The target is a LysR substrate-binding domain-containing protein from Enterocloster clostridioformis, possibly a single domain of it. The site combines helical surfaces, rich in charged side chains and dotted with hydrophobic ones, with a neighbouring loop.

Target sequence: MSLFYCFDTVSDTYYALAKKHNLKLIPIARNRPLILLASKKNPLSRKKEIPFDSITDYKFIMYENFKIDEWLKILNFKNDNNILYVFDRGGLIDAIRQSRYVTVMMKRFTDTYSEDCVEISIVDSPFGMDAYCLHHASYTMNSREKQFIRELKELFAENPAQRPI

The binder is a nanobody (VHH) that starts as: EVQVVESGGGLVQPGGSLRLSCAASGFPDPGSKYIVGWYRQAPGNQHERVAIIIPDGKTYYPDSVKGRFTISRDNAKNTGYLQMNSLKSEDTAVYYCAAAHVYKGPSWYWGQGTQVTVSS

Modelled complex:
Amino acid sequence: MSLFYCFDTVSDTYYALAKKHNLKLIPIARNRPLILLASKKNPLSRKKEIPFDSITDYKFIMYENFKIDEWLKILNFKNDNNILYVFDRGGLIDAIRQSRYVTVMMKRFTDTYSEDCVEISIVDSPFGMDAYCLHHASYTMNSREKQFIRELKELFAENPAQRPI
Amino acid sequence: EVQVVESGGGLVQPGGSLRLSCAASGFPDPGSKYIVGWYRQAPGNQHERVAIIIPDGKTYYPDSVKGRFTISRDNAKNTGYLQMNSLKSEDTAVYYCAAAHVYKGPSWYWGQGTQVTVSS
């Protein structure tokens, strides 16, 4: 079982793919805003918000996975000349903390950063992000796994966020 | 490996108070911010949330305990606390602590539980 994030413009595609491959997607949160994650040492950290159309002006670190071409297309990257790829999610956050590179994330229910990073709101985005629990159809969650998923759903519901204009 | 141990349970009369402690060990980054949650299970029931504190310090309680229970944490000691005041017989349950490190891929680490009994 794992957490799976996608842009809300492609959620129906992933439901169809999951059905085809005997996977289940359990919704946790929908239509969450985008944020840019940056180090407090990055001069960009002084901004509270940036326009969606300007995000490709910055140097990025991205988590490299099977979805990366989709992400580049949806975020309107013309090329990947200013993009570094990492293969480890923990390495992504640590690299952002120690650099002037940025990344795009779904707005979460909490500030998950160390004291060294900030969220910068992305405004005027035509879409948001969805979060799911992904598991094989034959997998049976135990009571603690079910409670974990319920808790995530509740935390997102208790911390509502709308896409800023 | 991360371990979570609860303490402070016991027998108390209605209207009394207890303070539960949640000691976490084996986290790779002492003083890091974590989600700390308290859950309870009475016989024949599912686990229910009692209190949660998230890294920015916000706290959440169900209506059944709001105003009576207070969650807190001491990051320097890797310890979470649940102050339970004005206890009622319906608060009788096994209380579990759970902790998670949010930005490194959260996993819940559950304790063994501590019994709280509210009885005249």

Numbering runs sequentially along each chain and follows no antibody scheme. All structures here are computer models, and every effect on binding is predicted from them rather than measured. Each variant is compared with the parent, the best design up to that point.

## Phenylalanine in place of Tyr60

Under this CDR2 replacement, the predicted affinity moves downward. Tyr60 rests against the target's Leu155 and Glu158 and hydrogen-bonds to Asn159. Phenylalanine keeps the ring but lacks the hydroxyl, which suggests that the hydrogen bond matters, although the variant cannot be placed reliably on the target.

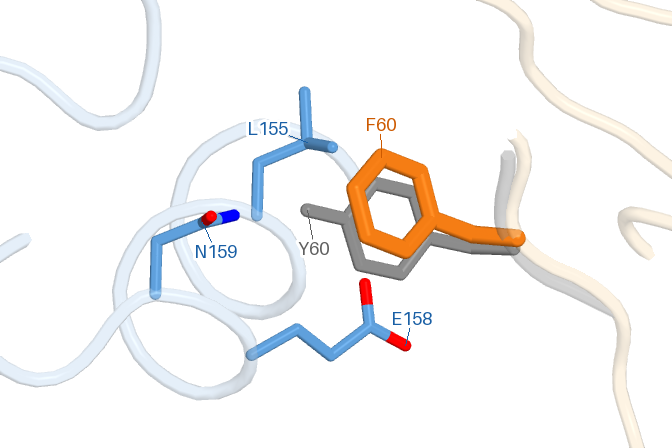
Phenylalanine (orange) in place of Tyr60 (gray), overlaid on the parent's pose near target Leu155, Glu158 and Asn159 (blue). These views use one predicted model apiece and draw its polar contacts as dashes; the text counts only contacts that most of the models share.

## Asparagine in place of Ile54

The Asn54 variant's computed affinity sinks below the parent's. Ile54, in CDR2, lies against the target's Phe109. No dependable binding mode emerges with asparagine, whose polar amide is probably a poor partner for that ring.

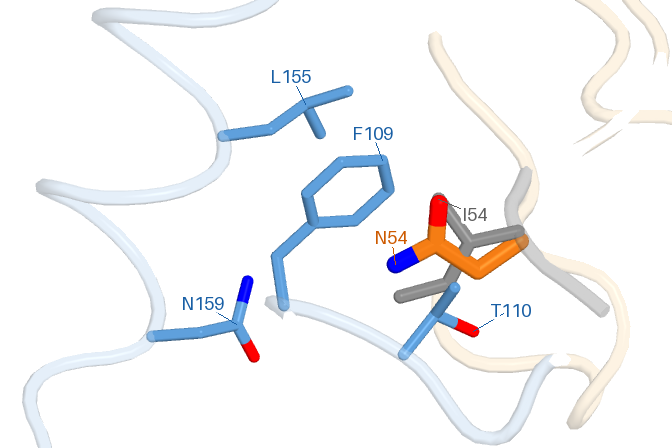
Asparagine in place of Ile54, overlaid on the parent's pose near target Phe109 and Leu155.

## Lysine in place of Tyr103

For the Lys103 variant, the interface is predicted to bind worse. Tyr103, in CDR3, touches Thr112 in the target's loop. The variant's placement is uncertain, but a flexible, charged chain may substitute badly for a broad aromatic surface.

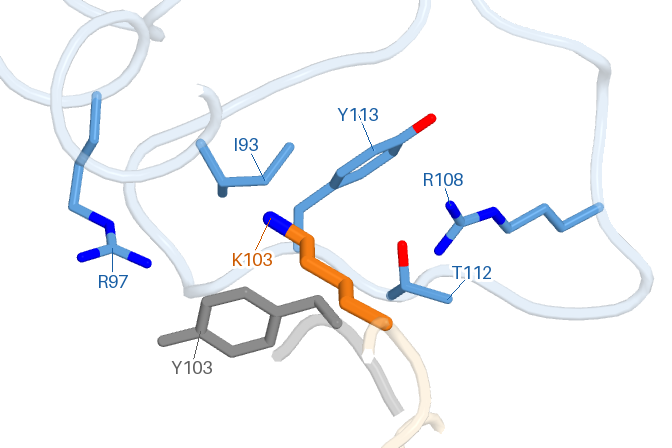
Lysine in place of Tyr103, overlaid on the parent's pose near target Arg97, Arg108 and Thr112.

## Glutamate in place of Lys33

Glutamate at this CDR1 position makes predicted binding much stronger. Lys33 has no steady partner, whereas Glu33 forms a salt bridge with the target's Arg97 and both touches and hydrogen-bonds to Ser114. Elsewhere, binder Asp29 also pairs with Arg97 and binder His47 gains a backbone hydrogen bond to target Ser143, while binder Trp110 loses contact with target Gln147.

Matching the charge of Arg97 appears to outweigh the cost of bringing Glu33 near target Asp116 and Asp29 near target Asp94. This variant becomes the parent.

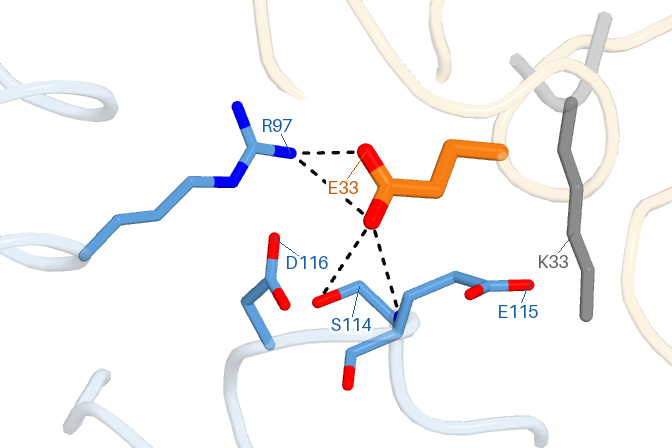
Glutamate in place of Lys33, with target Arg97, Ser114 and Asp116.

## Tyrosine in place of Trp108

Under this CDR3 replacement, the modelled affinity hardly moves. Either ring sits against the target's Phe148. Binder Tyr103 gains contact with target Tyr113, but binder Val102 leaves target Phe109 and the His47 backbone hydrogen bond disappears. These shifts may offset one another, and the parent is unchanged.

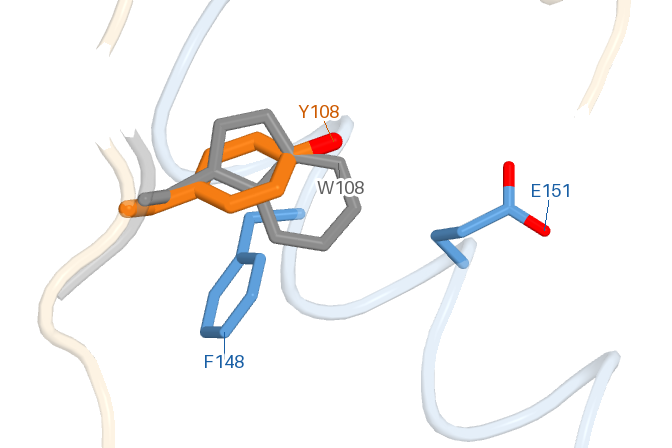
Tyrosine in place of Trp108, with target Phe148 and Glu151.

## Phenylalanine in place of Tyr60, alongside Glu33

The Phe60 variant's predicted affinity falls far below the parent's. Tyr60 still meets the target's Leu155, Glu158 and Asn159, and without its hydroxyl the modelled complex is again unreliable. A loss in two backgrounds strengthens the case for the hydrogen bond to Asn159.

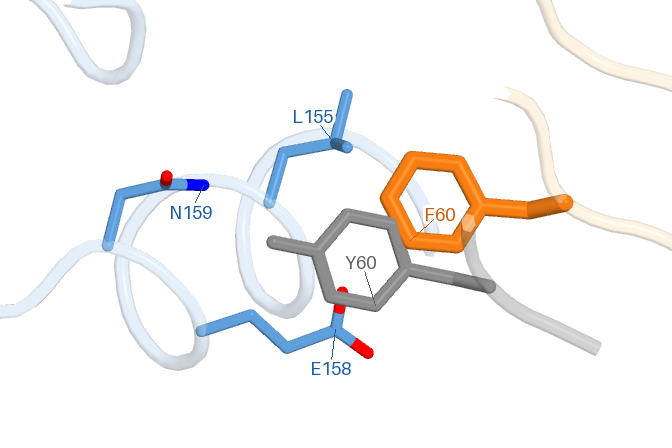
Phenylalanine in place of Tyr60, with target Leu155, Glu158 and Asn159.

## Glutamate in place of Pro55

For the Glu55 variant, the interface is expected to bind far worse. Pro55 leans on the target's Thr110, and its rigid ring may help shape CDR2. Glutamate adds flexibility and charge, but the model is too uncertain to show which matters.

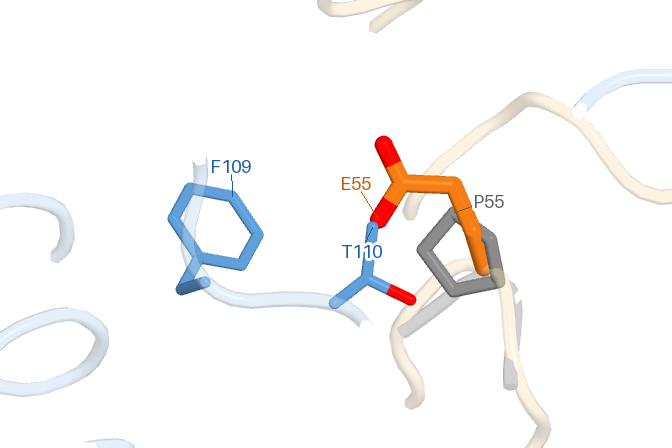
Glutamate in place of Pro55, overlaid on the parent's pose near target Phe109 and Thr110.

## Arginine in place of Trp108

Arginine here makes computed binding much weaker, and no convincing complex emerges. Tryptophan and tyrosine both cover the target's Phe148, so this patch seems to prefer an aromatic ring to a charged group.

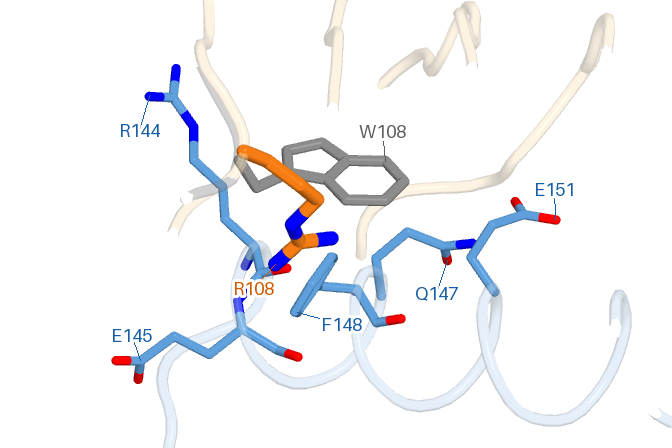
Arginine in place of Trp108, overlaid on the parent's pose near target Arg144, Phe148 and Glu151.

## Leucine in place of Lys104

Under this CDR3 replacement, the predicted affinity moves sharply downward. Lys104 lies along the target's Ile93 and forms a salt bridge with Asp94, despite the nearby positive charge of Arg97. Leucine could supply hydrophobic contact but no ion pair, a plausible cause of the drop, though its own contacts remain unresolved.

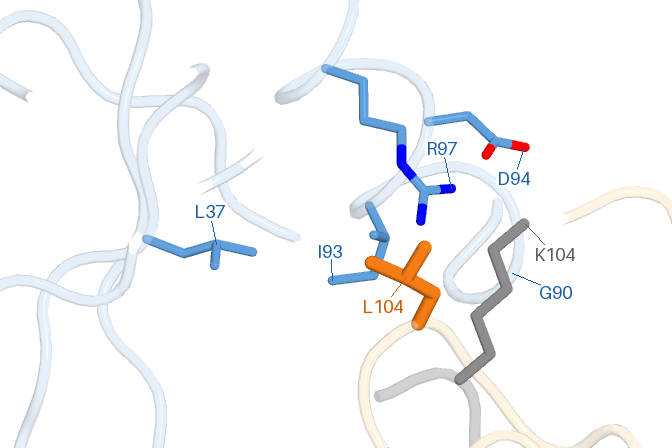
Leucine in place of Lys104, overlaid on the parent's pose near target Ile93, Asp94 and Arg97.

## Leucine in place of Ile54

The Leu54 variant's modelled affinity sinks below the parent's. In this parent, Ile54 reaches both Phe109 and Leu155 of the target, while leucine keeps only Phe109. The binder also loses the His47 backbone hydrogen bond and the contact of its Tyr96 with target Arg144. Taken with the asparagine result, this suggests that shape counts here as well as hydrophobicity.

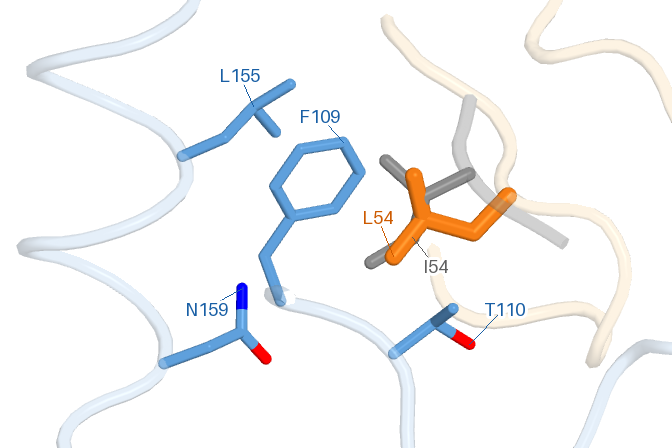
Leucine in place of Ile54, with target Phe109 and Leu155.

## Asparagine in place of Asp56

For the Asn56 variant, the interface is predicted to bind far worse. Asp56, in CDR2, makes backbone and side-chain hydrogen bonds with the target's Thr110 but sits near its negatively charged Asp111. An amide could ease that repulsion and still hydrogen-bond, yet the variant finds no trustworthy placement. The contacts do not explain why.

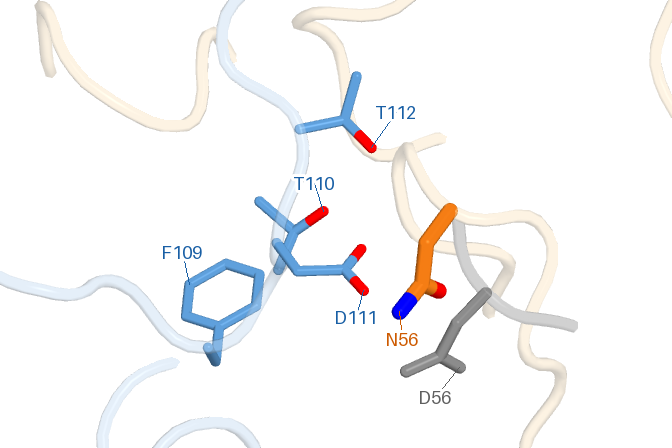
Asparagine in place of Asp56, with target Thr110, Asp111 and Thr112.

## Tyrosine in place of Asp29

Tyrosine at this CDR1 position makes predicted binding weaker. It gives up the salt bridge to target Arg97 and only grazes Gly90 and Asp94. Binder Glu33 also loses its hydrogen bond to target Ser114, and binder His47 lets go of target Ser143 and Arg144. The ion pair seems worth more than relief from the like charge of Asp94.

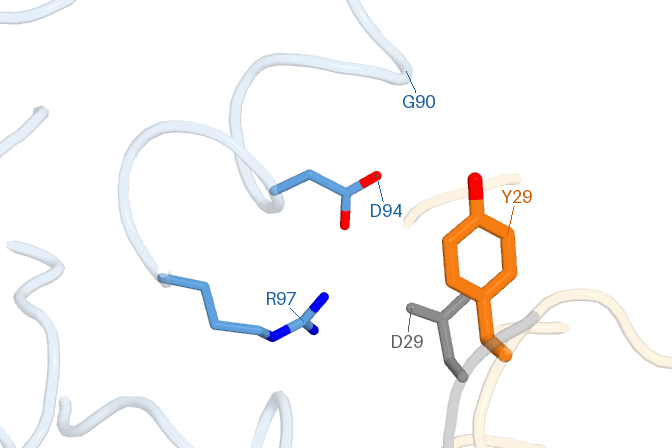
Tyrosine in place of Asp29, with target Gly90, Asp94 and Arg97.

## Serine in place of Pro106

Under this CDR3 replacement, the computed affinity moves upward. Pro106 presses on the target's Leu3, whereas serine merely brushes Met1, Leu3 and Phe148. Binder Ile54 gains contact with target Thr110, while binder His47 loses target Ser143 and Arg144. These contacts do not clearly explain the gain; removing proline may let the loop settle more comfortably. The variant becomes the parent, carrying Glu33 and Ser106.

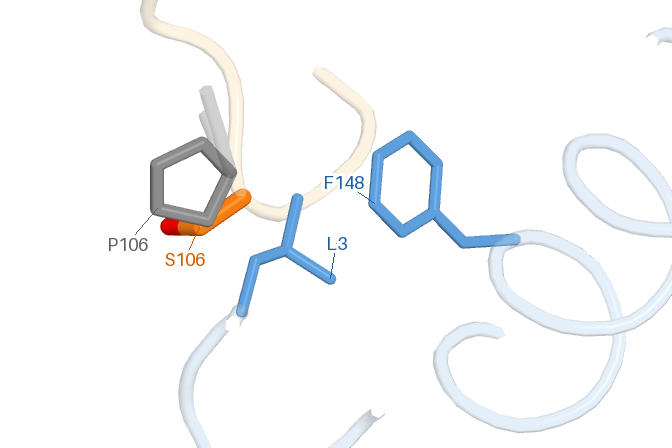
Serine in place of Pro106, with target Leu3 and Phe148.

## Tyrosine in place of Trp108, alongside Ser106

The Tyr108 variant's predicted affinity rises above the parent's. Trp108 here touches the target's Phe148 and Glu151, and tyrosine retains only Phe148, so added contact is no explanation. The same replacement is neutral alongside Pro106, which suggests that serine changes how the loop accommodates the smaller ring. Tyr108 is carried forward.

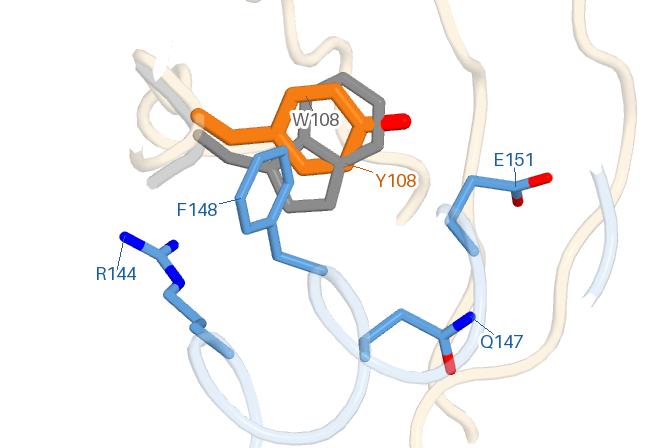
Tyrosine in place of Trp108, with target Arg144, Gln147, Phe148 and Glu151.

## Asparagine in place of Asp56, alongside Ser106 and Tyr108

For this Asn56 variant, the modelled interface binds about as well as the parent's. Asparagine keeps the hydrogen bonds to target Thr110 and the contact with Thr112. Repulsion from target Asp111 disappears, but so do a hydrogen bond to that residue's backbone and its salt bridge with binder Lys58. The effects may cancel here, and the earlier large penalty evidently depends on the background. Asp56 stays.

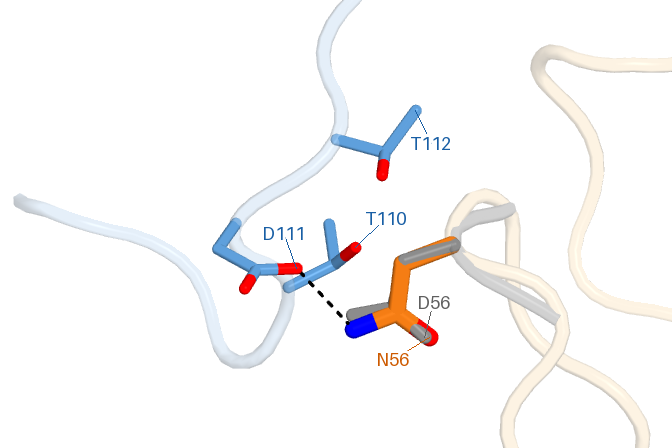
Asparagine in place of Asp56, with target Thr110, Asp111 and Thr112.

## Asparagine in place of Ser107

Asparagine at this CDR3 position makes predicted binding much weaker. Both side chains only skim the target's Phe148, and binder Ile52 even gains contact with target Leu155. The contacts leave this loss unexplained.

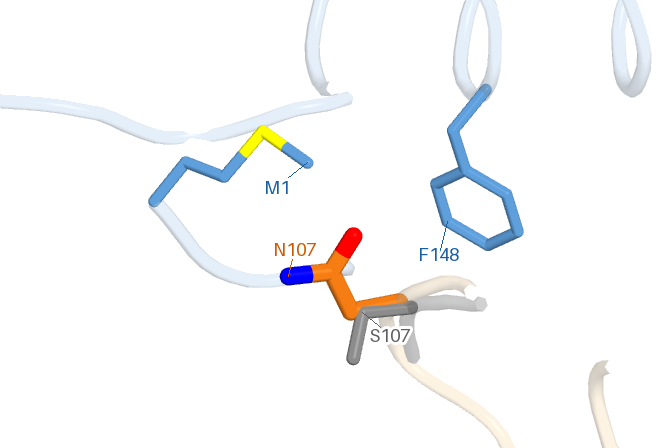
Asparagine in place of Ser107, with target Met1 and Phe148.

## Aspartate in place of Glu33

Under this replacement, the computed affinity moves steeply downward. Aspartate keeps the salt bridge to target Arg97 but no longer touches Ser114, and binder Asp56 loses its hydrogen bonds and packing with target Thr110. Reaching Arg97 with a shorter side chain may shift the binder against the target's loop, so charge alone seems insufficient.

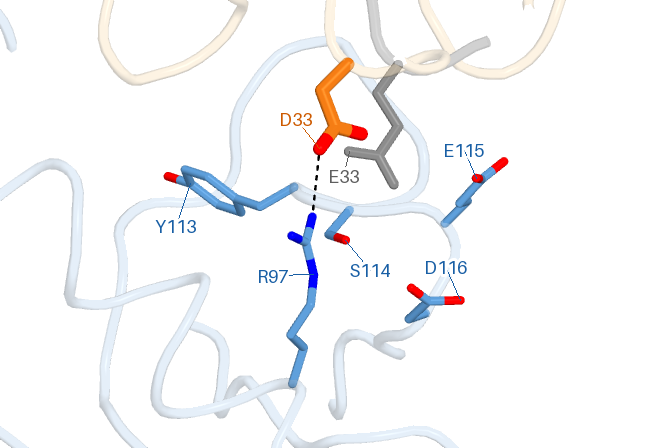
Aspartate in place of Glu33, with target Arg97, Ser114 and Asp116.

## What the predictions favor

The best design has glutamate in place of Lys33, serine in place of Pro106 and tyrosine in place of Trp108, and is predicted to bind far better than the start.

Its sequence is: EVQVVESGGGLVQPGGSLRLSCAASGFPDPGSEYIVGWYRQAPGNQHERVAIIIPDGKTYYPDSVKGRFTISRDNAKNTGYLQMNSLKSEDTAVYYCAAAHVYKGSSYYWGQGTQVTVSS

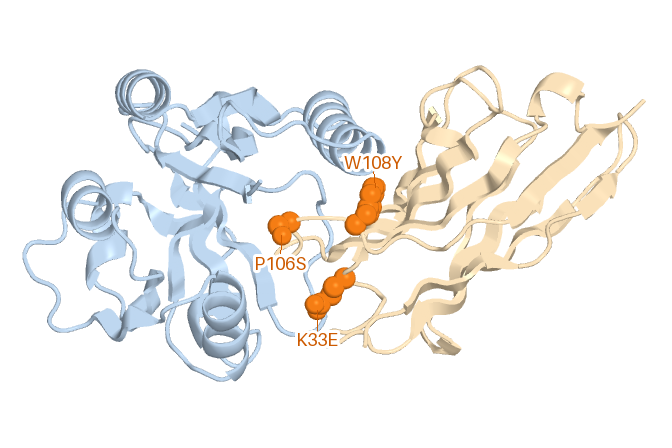
The final complex, with the target pale blue, the binder pale orange and the side chains that differ from the start as orange spheres.

The predictions favor matched charges around the target's Asp94 and Arg97: lysine at binder position 104 for the former, and aspartate at 29 with the longer glutamate at 33 for the latter. In CDR2, they favor isoleucine at 54 spanning target Phe109 and Leu155, proline at 55 and a hydrogen-bonding aspartate at 56 against Thr110, and tyrosine at 60 reaching Asn159.

In CDR3, they favor tyrosine at 103 and an aromatic ring at 108 over target Phe148, preferably tyrosine when serine occupies 106. The framework's Tyr39 and Arg49 engage the acidic helix around target Glu151, though no variant tests them.

The changes to avoid are lysine at 33 or 103, arginine at 108, glutamate at 55, asparagine at 54 or 107, and loss of charge at 29 or 104. Even conservative replacements lower predicted affinity when they shorten Glu33, move the branch of Ile54 or remove the hydroxyl of Tyr60.